# Mutations at the interface of a minibinder with ribonuclease VapC

The target was ribonuclease VapC from Gammaproteobacteria. Its binding site consisted mostly of helices and adjoining loops, with hydrophobic side chains interspersed among charged ones.

Target sequence: MKYLLDTNICIYLLKHQPKSVLDRFASCHVGEVAISAITWAELLRGLDKYEPKAEFERLRGLLQVLPFDEKTAVCFGEYMKTANHKANFDTLIACHAKAHQLTLVTNNTKDFERYGVSLENWTQA

Starting 92-residue minibinder: SKKRWLEKLRELQKVADEFFEAKQEDPSLLEKIEENPEANSVTFKGLVKLIVFDIDKEEEKPEEPFGDLSEEEIEIAIKELRRILEEYRRRQ

This is the structural model for those sequences.
């Protein structure tokens, strides 16, 4: 397991653009890509107005959904002690990636630089 | 040919739908793909293709070949998923 995708990257996969996200995801192997359970909750909330499409179910099937575990909670708690940060979804998923030594994949690496987590932006070829 | 490519992709979609139904019952089936590293990347690429390509809407104009997935690679993905499904069903 190498990568944790943020919500925006998952939305790009479902929208089939930009091509760079599709190509980079397709170059992965089974077992390399995950999302936080928090990201899964955000996706369900954004798509809850109708039954999930087959494409959505296939994406879910390819990803490992990581529970928000004690290791992640410890990382989050320690991080919040040393900084004046908001307790928001971005902070939670950044700590989730950091606690599991995963690369956080996002279209906005600038917003995540302060967490000291490994970052990739798949929207850039 | 493009028509044969679409037929193979439809076959992959059918097998993949069966695989994901079985995976809901046994999540370890995804790990079975990992056990065959020669087929893992091609199988994953094929499954990603089904996310991003709407076979039902592309009957008129798919770019050829779409997403750099060849007819031969589609067949590899089909065979691997079928192999895993047959083993799973036999063990049930």
């Amino acid at each position: 397991m190498k990568y944790l995708l943020d919500t925006n990257i998952c939305i790009y996969l479902l929208k089939h653009q930009p091509k760079s996200v599709l190509d980079r995801f397709a170059s992965c192997h089974v077992g390399e890509v995950a999302i936080s359970a928090i990201t899964w909750a955000e996706l369900l909330r954004g798509l809850d107005k109708y039954e999930p499409k087959a494409e959505f179910e296939r994406l879910r099937g390819l990803l490992q959904v990581l529970p928000f575990d004690e290791k992640t909670a410890v990382c989050f708690g320690e991080y919040m002690k040393t900084a004046n940060h908001k307790a928001n979804f971005d902070t939670l998923i950044a700590c989730h990636a950091k606690a599991h030594q995963l690369t956080l994949v996002t279209n906005n690496t600038k917003d995540f630089e302060r967490y000291g987590v490994s970052l990739e932006n798949w929207t850039q070829a | 040919s493009k028509k044969r490519w679409l037929e193979k992709l439809r076959e992959l979609q059918k097998v993949a739908d069966e695989f994901f139904e079985a995976k809901q019952e046994d999540p370890s089936l995804l790990e079975k793909i990992e056990e065959n590293p020669e087929a893992n990347s091609v199988t994953f690429k094929g499954l990603v293709k089904l996310i991003v390509f709407d076979i039902d809407k592309e009957e008129e104009k798919p770019e050829e070949p779409f997403g750099d997935l060849s007819e031969e690679e589609i067949e590899i993905a089909i065979k691997e998923l079928r192999r895993i499904l047959e083993e799973y069903r036999r063990r049930q």

All structures were computed, and the effect of each mutation was inferred from the predicted interface rather than measured. Each step mutated the best design so far, called the incumbent, and was compared with it.

## Step 1: Phe44Trp and Leu50Ile

With Phe44Trp and Leu50Ile, the binder was predicted to rank alongside the incumbent, which was retained. In binder helix 3, Phe44 lay against target Phe25, Cys28, His29, Val30 and Leu62. Tryptophan kept these contacts, reached target Ala26 and hydrogen-bonded to the backbone of Phe25 and Cys28, while Ile50 met target Arg58. Binder Ser41 lost target His29, and the added contacts brought no net gain.

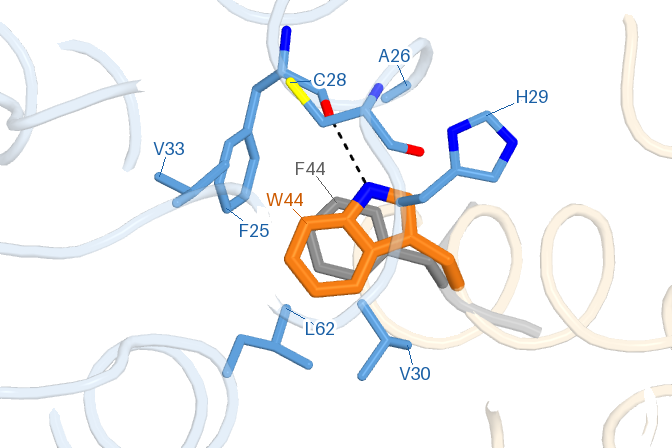
Phe44Trp is shown near target Phe25, Cys28 and Leu62, with the old side chain gray, the new one orange and target residues blue. Each close-up shows one of several predicted models, with close polar atoms joined by dashes; the text follows the consensus of the predictions, so the two can differ.

## Step 2: Val48Leu

The binder bearing Val48Leu underperformed the incumbent by a wide predicted margin and was discarded. Val48, in helix 3, had rested on target Phe25 and Ala26. The variant could not be placed reliably on the target, but a longer side chain may not fit this spot.

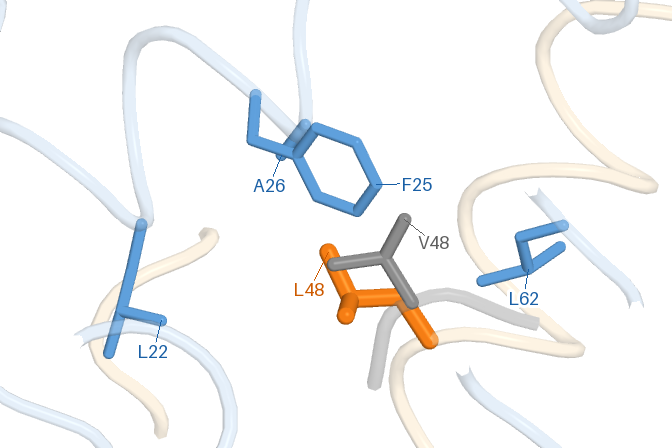
Val48Leu is shown with target Leu22, Phe25, Ala26 and Leu62.

## Step 3: Glu34Lys and Asn40Glu

For the variant with Glu34Lys and Asn40Glu, predicted affinity was far higher, and it became the incumbent. Lys34, in helix 2, stayed against target Val30 and added a hydrogen bond to its backbone, which lysine's amine can donate. Glu40, in helix 3, kept the asparagine's hydrogen bond to that residue's backbone but lost its packing on target His29 and Val30.

Elsewhere, binder Lys49 gained a salt bridge to target Asp23, Leu30 reached target Leu62, and Ile51 formed a backbone hydrogen bond to target Arg58, while binder Gln13 and Ser41 lost contacts. Neither mutation could be credited alone.

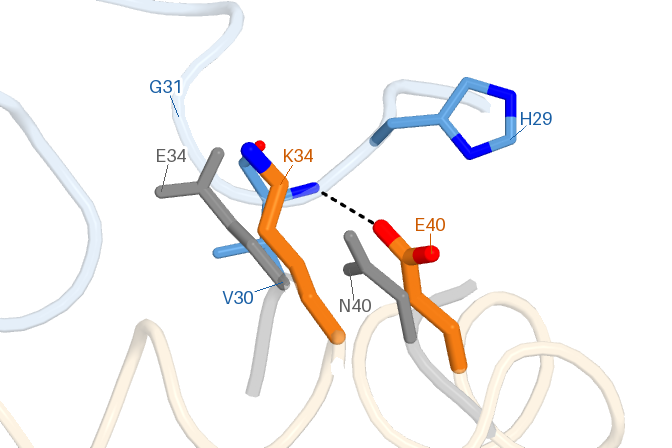
Asn40Glu and Glu34Lys are shown beside target His29, Val30 and Gly31.

## Step 4: Pro65Tyr

The Pro65Tyr variant was predicted to bind the target better and was carried forward. In helix 4, proline had touched only target His16, whereas tyrosine also reached Leu22. The larger aromatic ring plausibly covered more nonpolar surface. Binder Gln24 also gained a hydrogen bond to target Glu57.

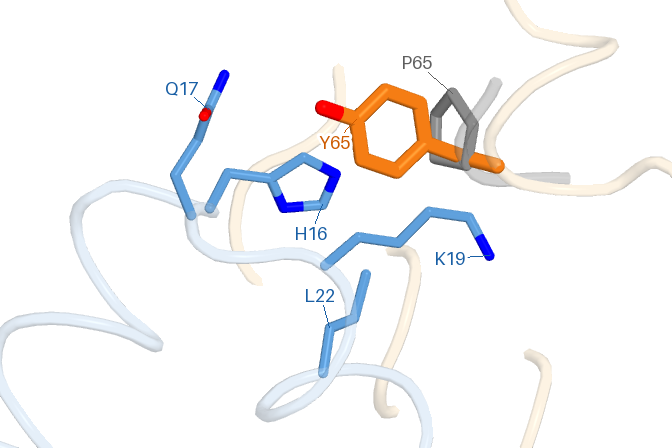
Pro65Tyr is shown with target His16, Gln17, Lys19 and Leu22.

## Step 5: Glu40Asp and Val48Met

With Glu40Asp and Val48Met, the binder ranked far below the incumbent in the predictions and was dropped. No dependable pose showed what became of the Glu40 hydrogen bond to target Val30 or the Val48 contacts with target Phe25 and Ala26. The resemblance to Val48Leu suggested crowding at position 48, although shortening residue 40 may have contributed.

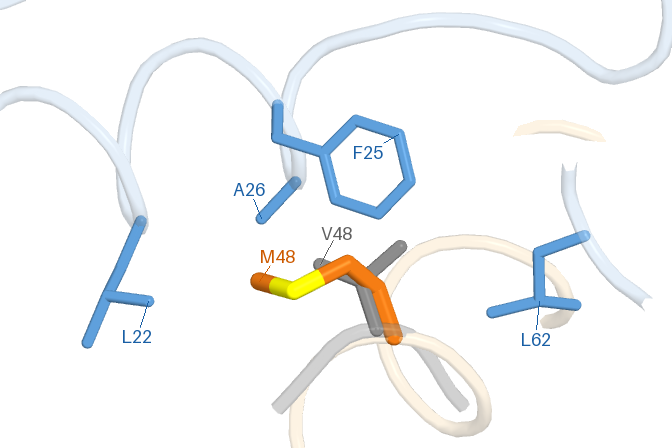
Val48Met is shown near target Leu22, Phe25, Ala26 and Leu62.

## Step 6: Leu50Phe

The binder bearing Leu50Phe was predicted to perform like the incumbent, which stayed. Both residues only grazed target Arg58 from the end of helix 3, so the ring apparently had little to engage.

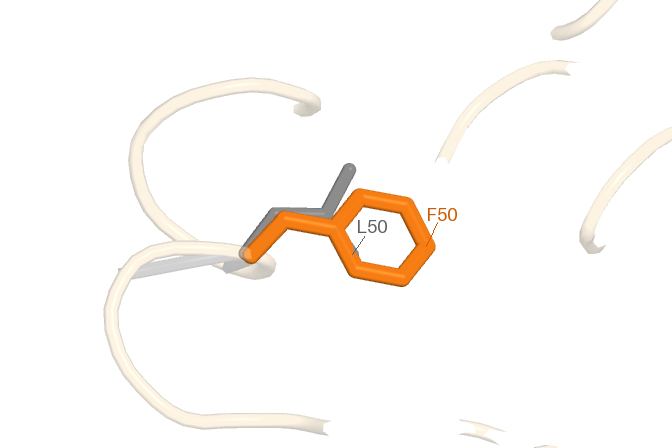
Leu50Phe is shown with no target residue near enough to draw.

## Step 7: Phe44Ile

Variant Phe44Ile had far lower computed affinity than the incumbent and was rejected. Isoleucine retained target Val30 but gave up Phe25, Cys28, His29 and Leu62, and binder Tyr65 lost target Leu22. Hydrophobicity alone seemed insufficient on a patch that a broad ring could span.

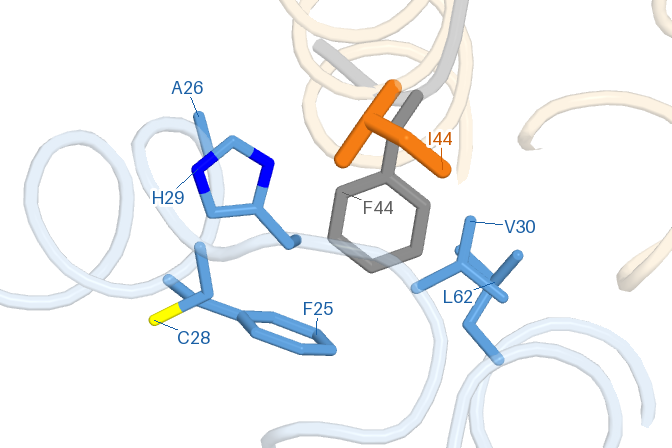
Phe44Ile is shown among target Phe25, Cys28, His29, Val30 and Leu62.

## Step 8: Leu50Lys and Val52Ile

The variant with Leu50Lys and Val52Ile was predicted to bind far worse and was not kept. Lys50 brought a positive charge close to target Arg58. In the loop after helix 3, Val52 had contacted target Leu14, His16 and Glu55, whereas isoleucine lay against His16 and Leu22, with a backbone hydrogen bond to His16. Binder Phe53 and Tyr65 both lost target His16, and Ile51 lost its bond to target Arg58. Charge repulsion, a displaced loop or both could account for the result.

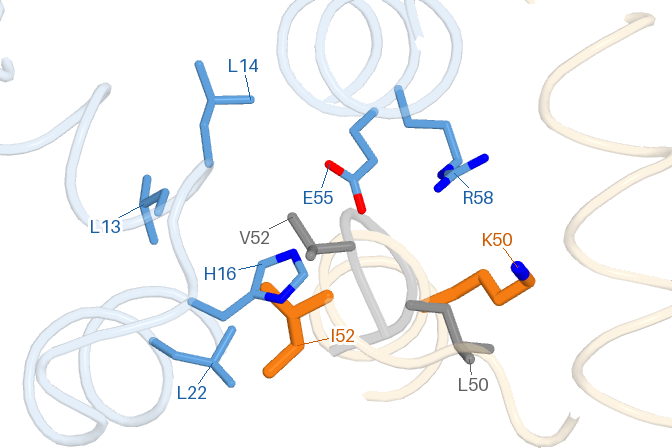
Val52Ile and Leu50Lys are shown with target Leu14, His16, Leu22, Glu55 and Arg58.

## Step 9: Glu40Ile and Glu60Gln

With Glu40Ile and Glu60Gln, the binder was expected to rank below the incumbent and was set aside. Isoleucine, whose side chain cannot hydrogen-bond, lost the link to the target Val30 backbone, and binder Ile33 also left Val30. Position 60, in helix 4, only brushed target His16 in either form, making position 40 the likelier cause.

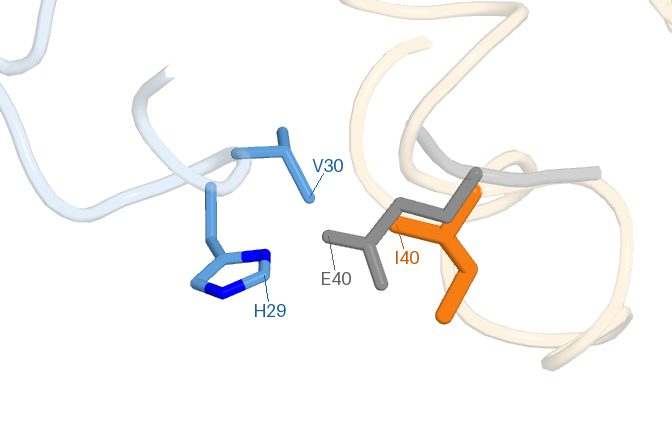
Glu40Ile is shown beside target His29 and Val30.

## Step 10: Phe20Asp and Ile51Arg

The binder bearing Phe20Asp and Ile51Arg fell far short of the incumbent in the predictions and was discarded. Phe20, in helix 1, had covered target Arg58 and Leu62, whereas aspartate scarcely reached Arg58. In the loop, Arg51 kept target Leu62 but lost the isoleucine's contacts with Glu55 and Leu59, and sat against the like-charged Arg58. Both mutations put charge into hydrophobic packing, so either may have been costly.

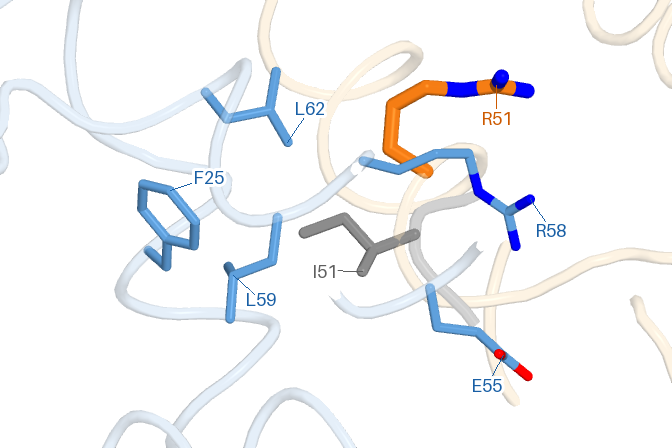
Ile51Arg is shown with target Glu55, Arg58, Leu59 and Leu62.

## Step 11: Asp17Ser and Val52Leu

For the variant with Asp17Ser and Val52Leu, modelled affinity was lower, and the incumbent stood. Asp17, in helix 1, had no stable contact at this stage, while serine hydrogen-bonded to target Arg58. Leu52 kept the valine's partners and added a backbone hydrogen bond to target His16. These contacts did not explain the decline.

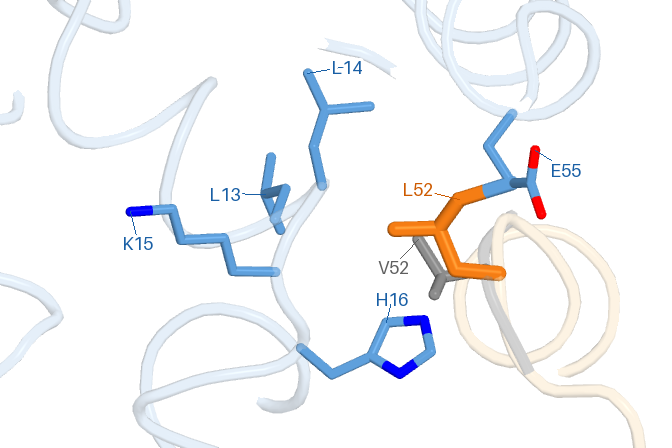
Val52Leu is shown near target Leu14, His16 and Glu55.

## Step 12: Leu30Tyr and Phe44Val

The variant with Leu30Tyr and Phe44Val was predicted to bind worse and was dropped. Tyr30, in helix 2, preserved the leucine's contacts with target Val30 and Leu62, and binder Glu31 gained a hydrogen bond to target Gln64. Val44 only skimmed target Ala26, Cys28 and Val30. As with Phe44Ile, loss of the ring was the probable cause, although the decline here was smaller.

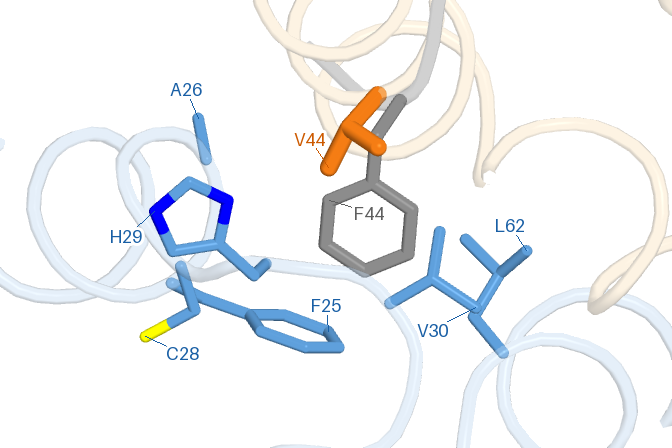
Phe44Val is shown among target Phe25, Ala26, Cys28, Val30 and Leu62.

## Step 13: Gln24His and Lys34Thr

With Gln24His and Lys34Thr, the binder's predicted rank matched the incumbent's, and neither mutation was kept. His24, in helix 1, lost the hydrogen bond to target Glu57, suggesting that it mattered little. Threonine rested on target Val30 much as Lys34 did, the lysine's hydrogen bond having already lapsed.

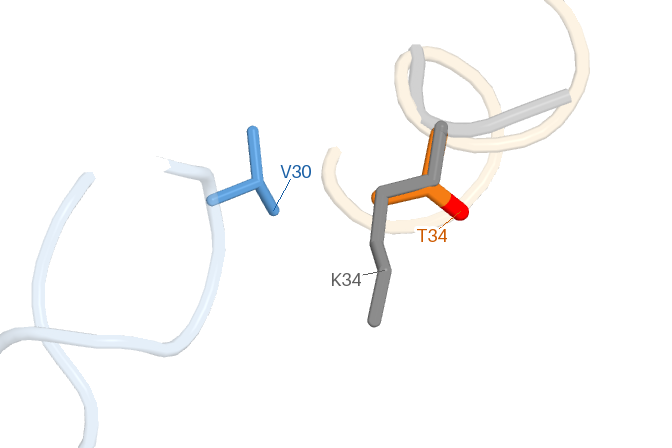
Lys34Thr is shown beside target Val30.

## Step 14: Lys23Leu and Pro62Ala

The binder bearing Lys23Leu and Pro62Ala was predicted to outperform the incumbent and replaced it. Position 23, in helix 1, lay on target Gly61 before and after. Leucine may suit the surface left open by glycine, and it removed a positive charge that had been near target Arg60 in the starting design. Binder position 62, in helix 4, made no lasting contact in either form but could have acted through backbone shape. Nearby, Glu64 gained target Lys19, while the backbone hydrogen bond to target Arg58 passed from binder Ile51 to Leu50.

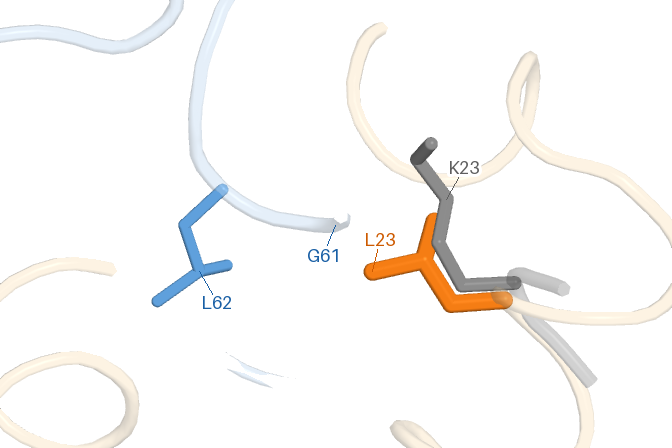
Lys23Leu is shown with target Gly61 and Leu62.

## Step 15: Val52Thr and Ile76Leu

The variant with Val52Thr and Ile76Leu had similar predicted affinity, leaving the incumbent in place. Threonine, close to valine in shape, kept target Leu14, His16 and Glu55 and added a hydrogen bond to His16. Binder Glu58 also bonded to that histidine, while binder Phe53 lost contact with it. Position 76, in helix 5, had no consistent target partner either way.

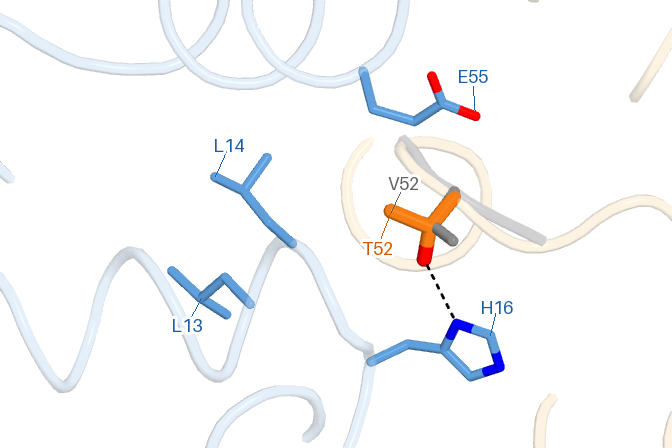
Val52Thr is shown near target Leu13, Leu14, His16 and Glu55.

## Step 16: Asp17Trp and Glu40Leu

The variant with Asp17Trp and Glu40Leu was predicted to bind far worse and was rejected. In this incumbent, Asp17 formed a salt bridge with target Arg58, which tryptophan replaced with packing alone. Glu40 had touched target His29 and Val30 and hydrogen-bonded to the latter's backbone, and leucine kept none of this. Binder Lys45 and Leu50 lost contacts too. Either missing polar interaction may have driven the decline.

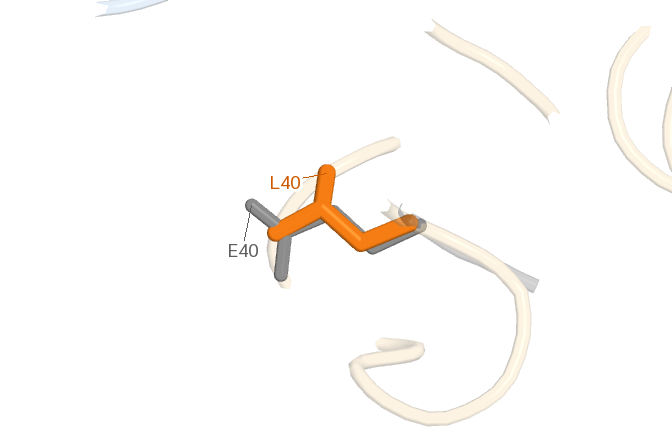
Glu40Leu is shown with the old binder laid onto the new pose and no target residue near enough to draw.

## The final design

The best design came from step 14 and carried Lys23Leu, Glu34Lys, Asn40Glu, Pro62Ala and Pro65Tyr. It was predicted to bind far better than the start, with a confidently modelled interface.

Final sequence: SKKRWLEKLRELQKVADEFFEALQEDPSLLEKIKENPEAESVTFKGLVKLIVFDIDKEEEKAEEYFGDLSEEEIEIAIKELRRILEEYRRRQ

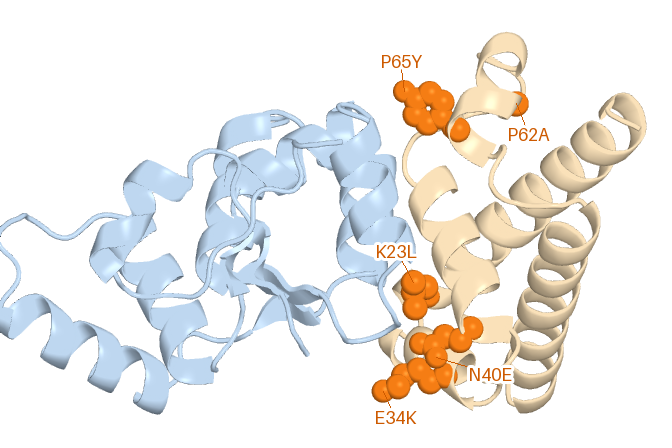
The final complex is shown with the target pale blue, the binder pale orange and side chains that differ from the start as orange spheres.

## What VapC wants from a binder

The predictions favored a closely fitted hydrophobic core: an aromatic ring at binder position 44 across target Phe25, Val30 and Leu62, and a compact valine at 48 against target Phe25 and Ala26. Paired mutations suggested nonpolar residues at binder positions 20 and 51 around target Leu62, and a valine-sized residue at 52 beside target His16.

Around this core, they favored tyrosine at binder position 65 over target His16 and Leu22. Glutamate at 40, bonded to the target Val30 backbone, and leucine at 23, on target Gly61, were also favored, although neither was tested alone. Binder positions 24, 34 and 50 tolerated some variation.

The changes to avoid, by these predictions, were smaller aliphatic residues at binder position 44 and longer ones at 48. Less certainly, they included hydrophobic residues at 40, larger ones at 52, charge at 20 or 51, and positive charge beside target Arg58.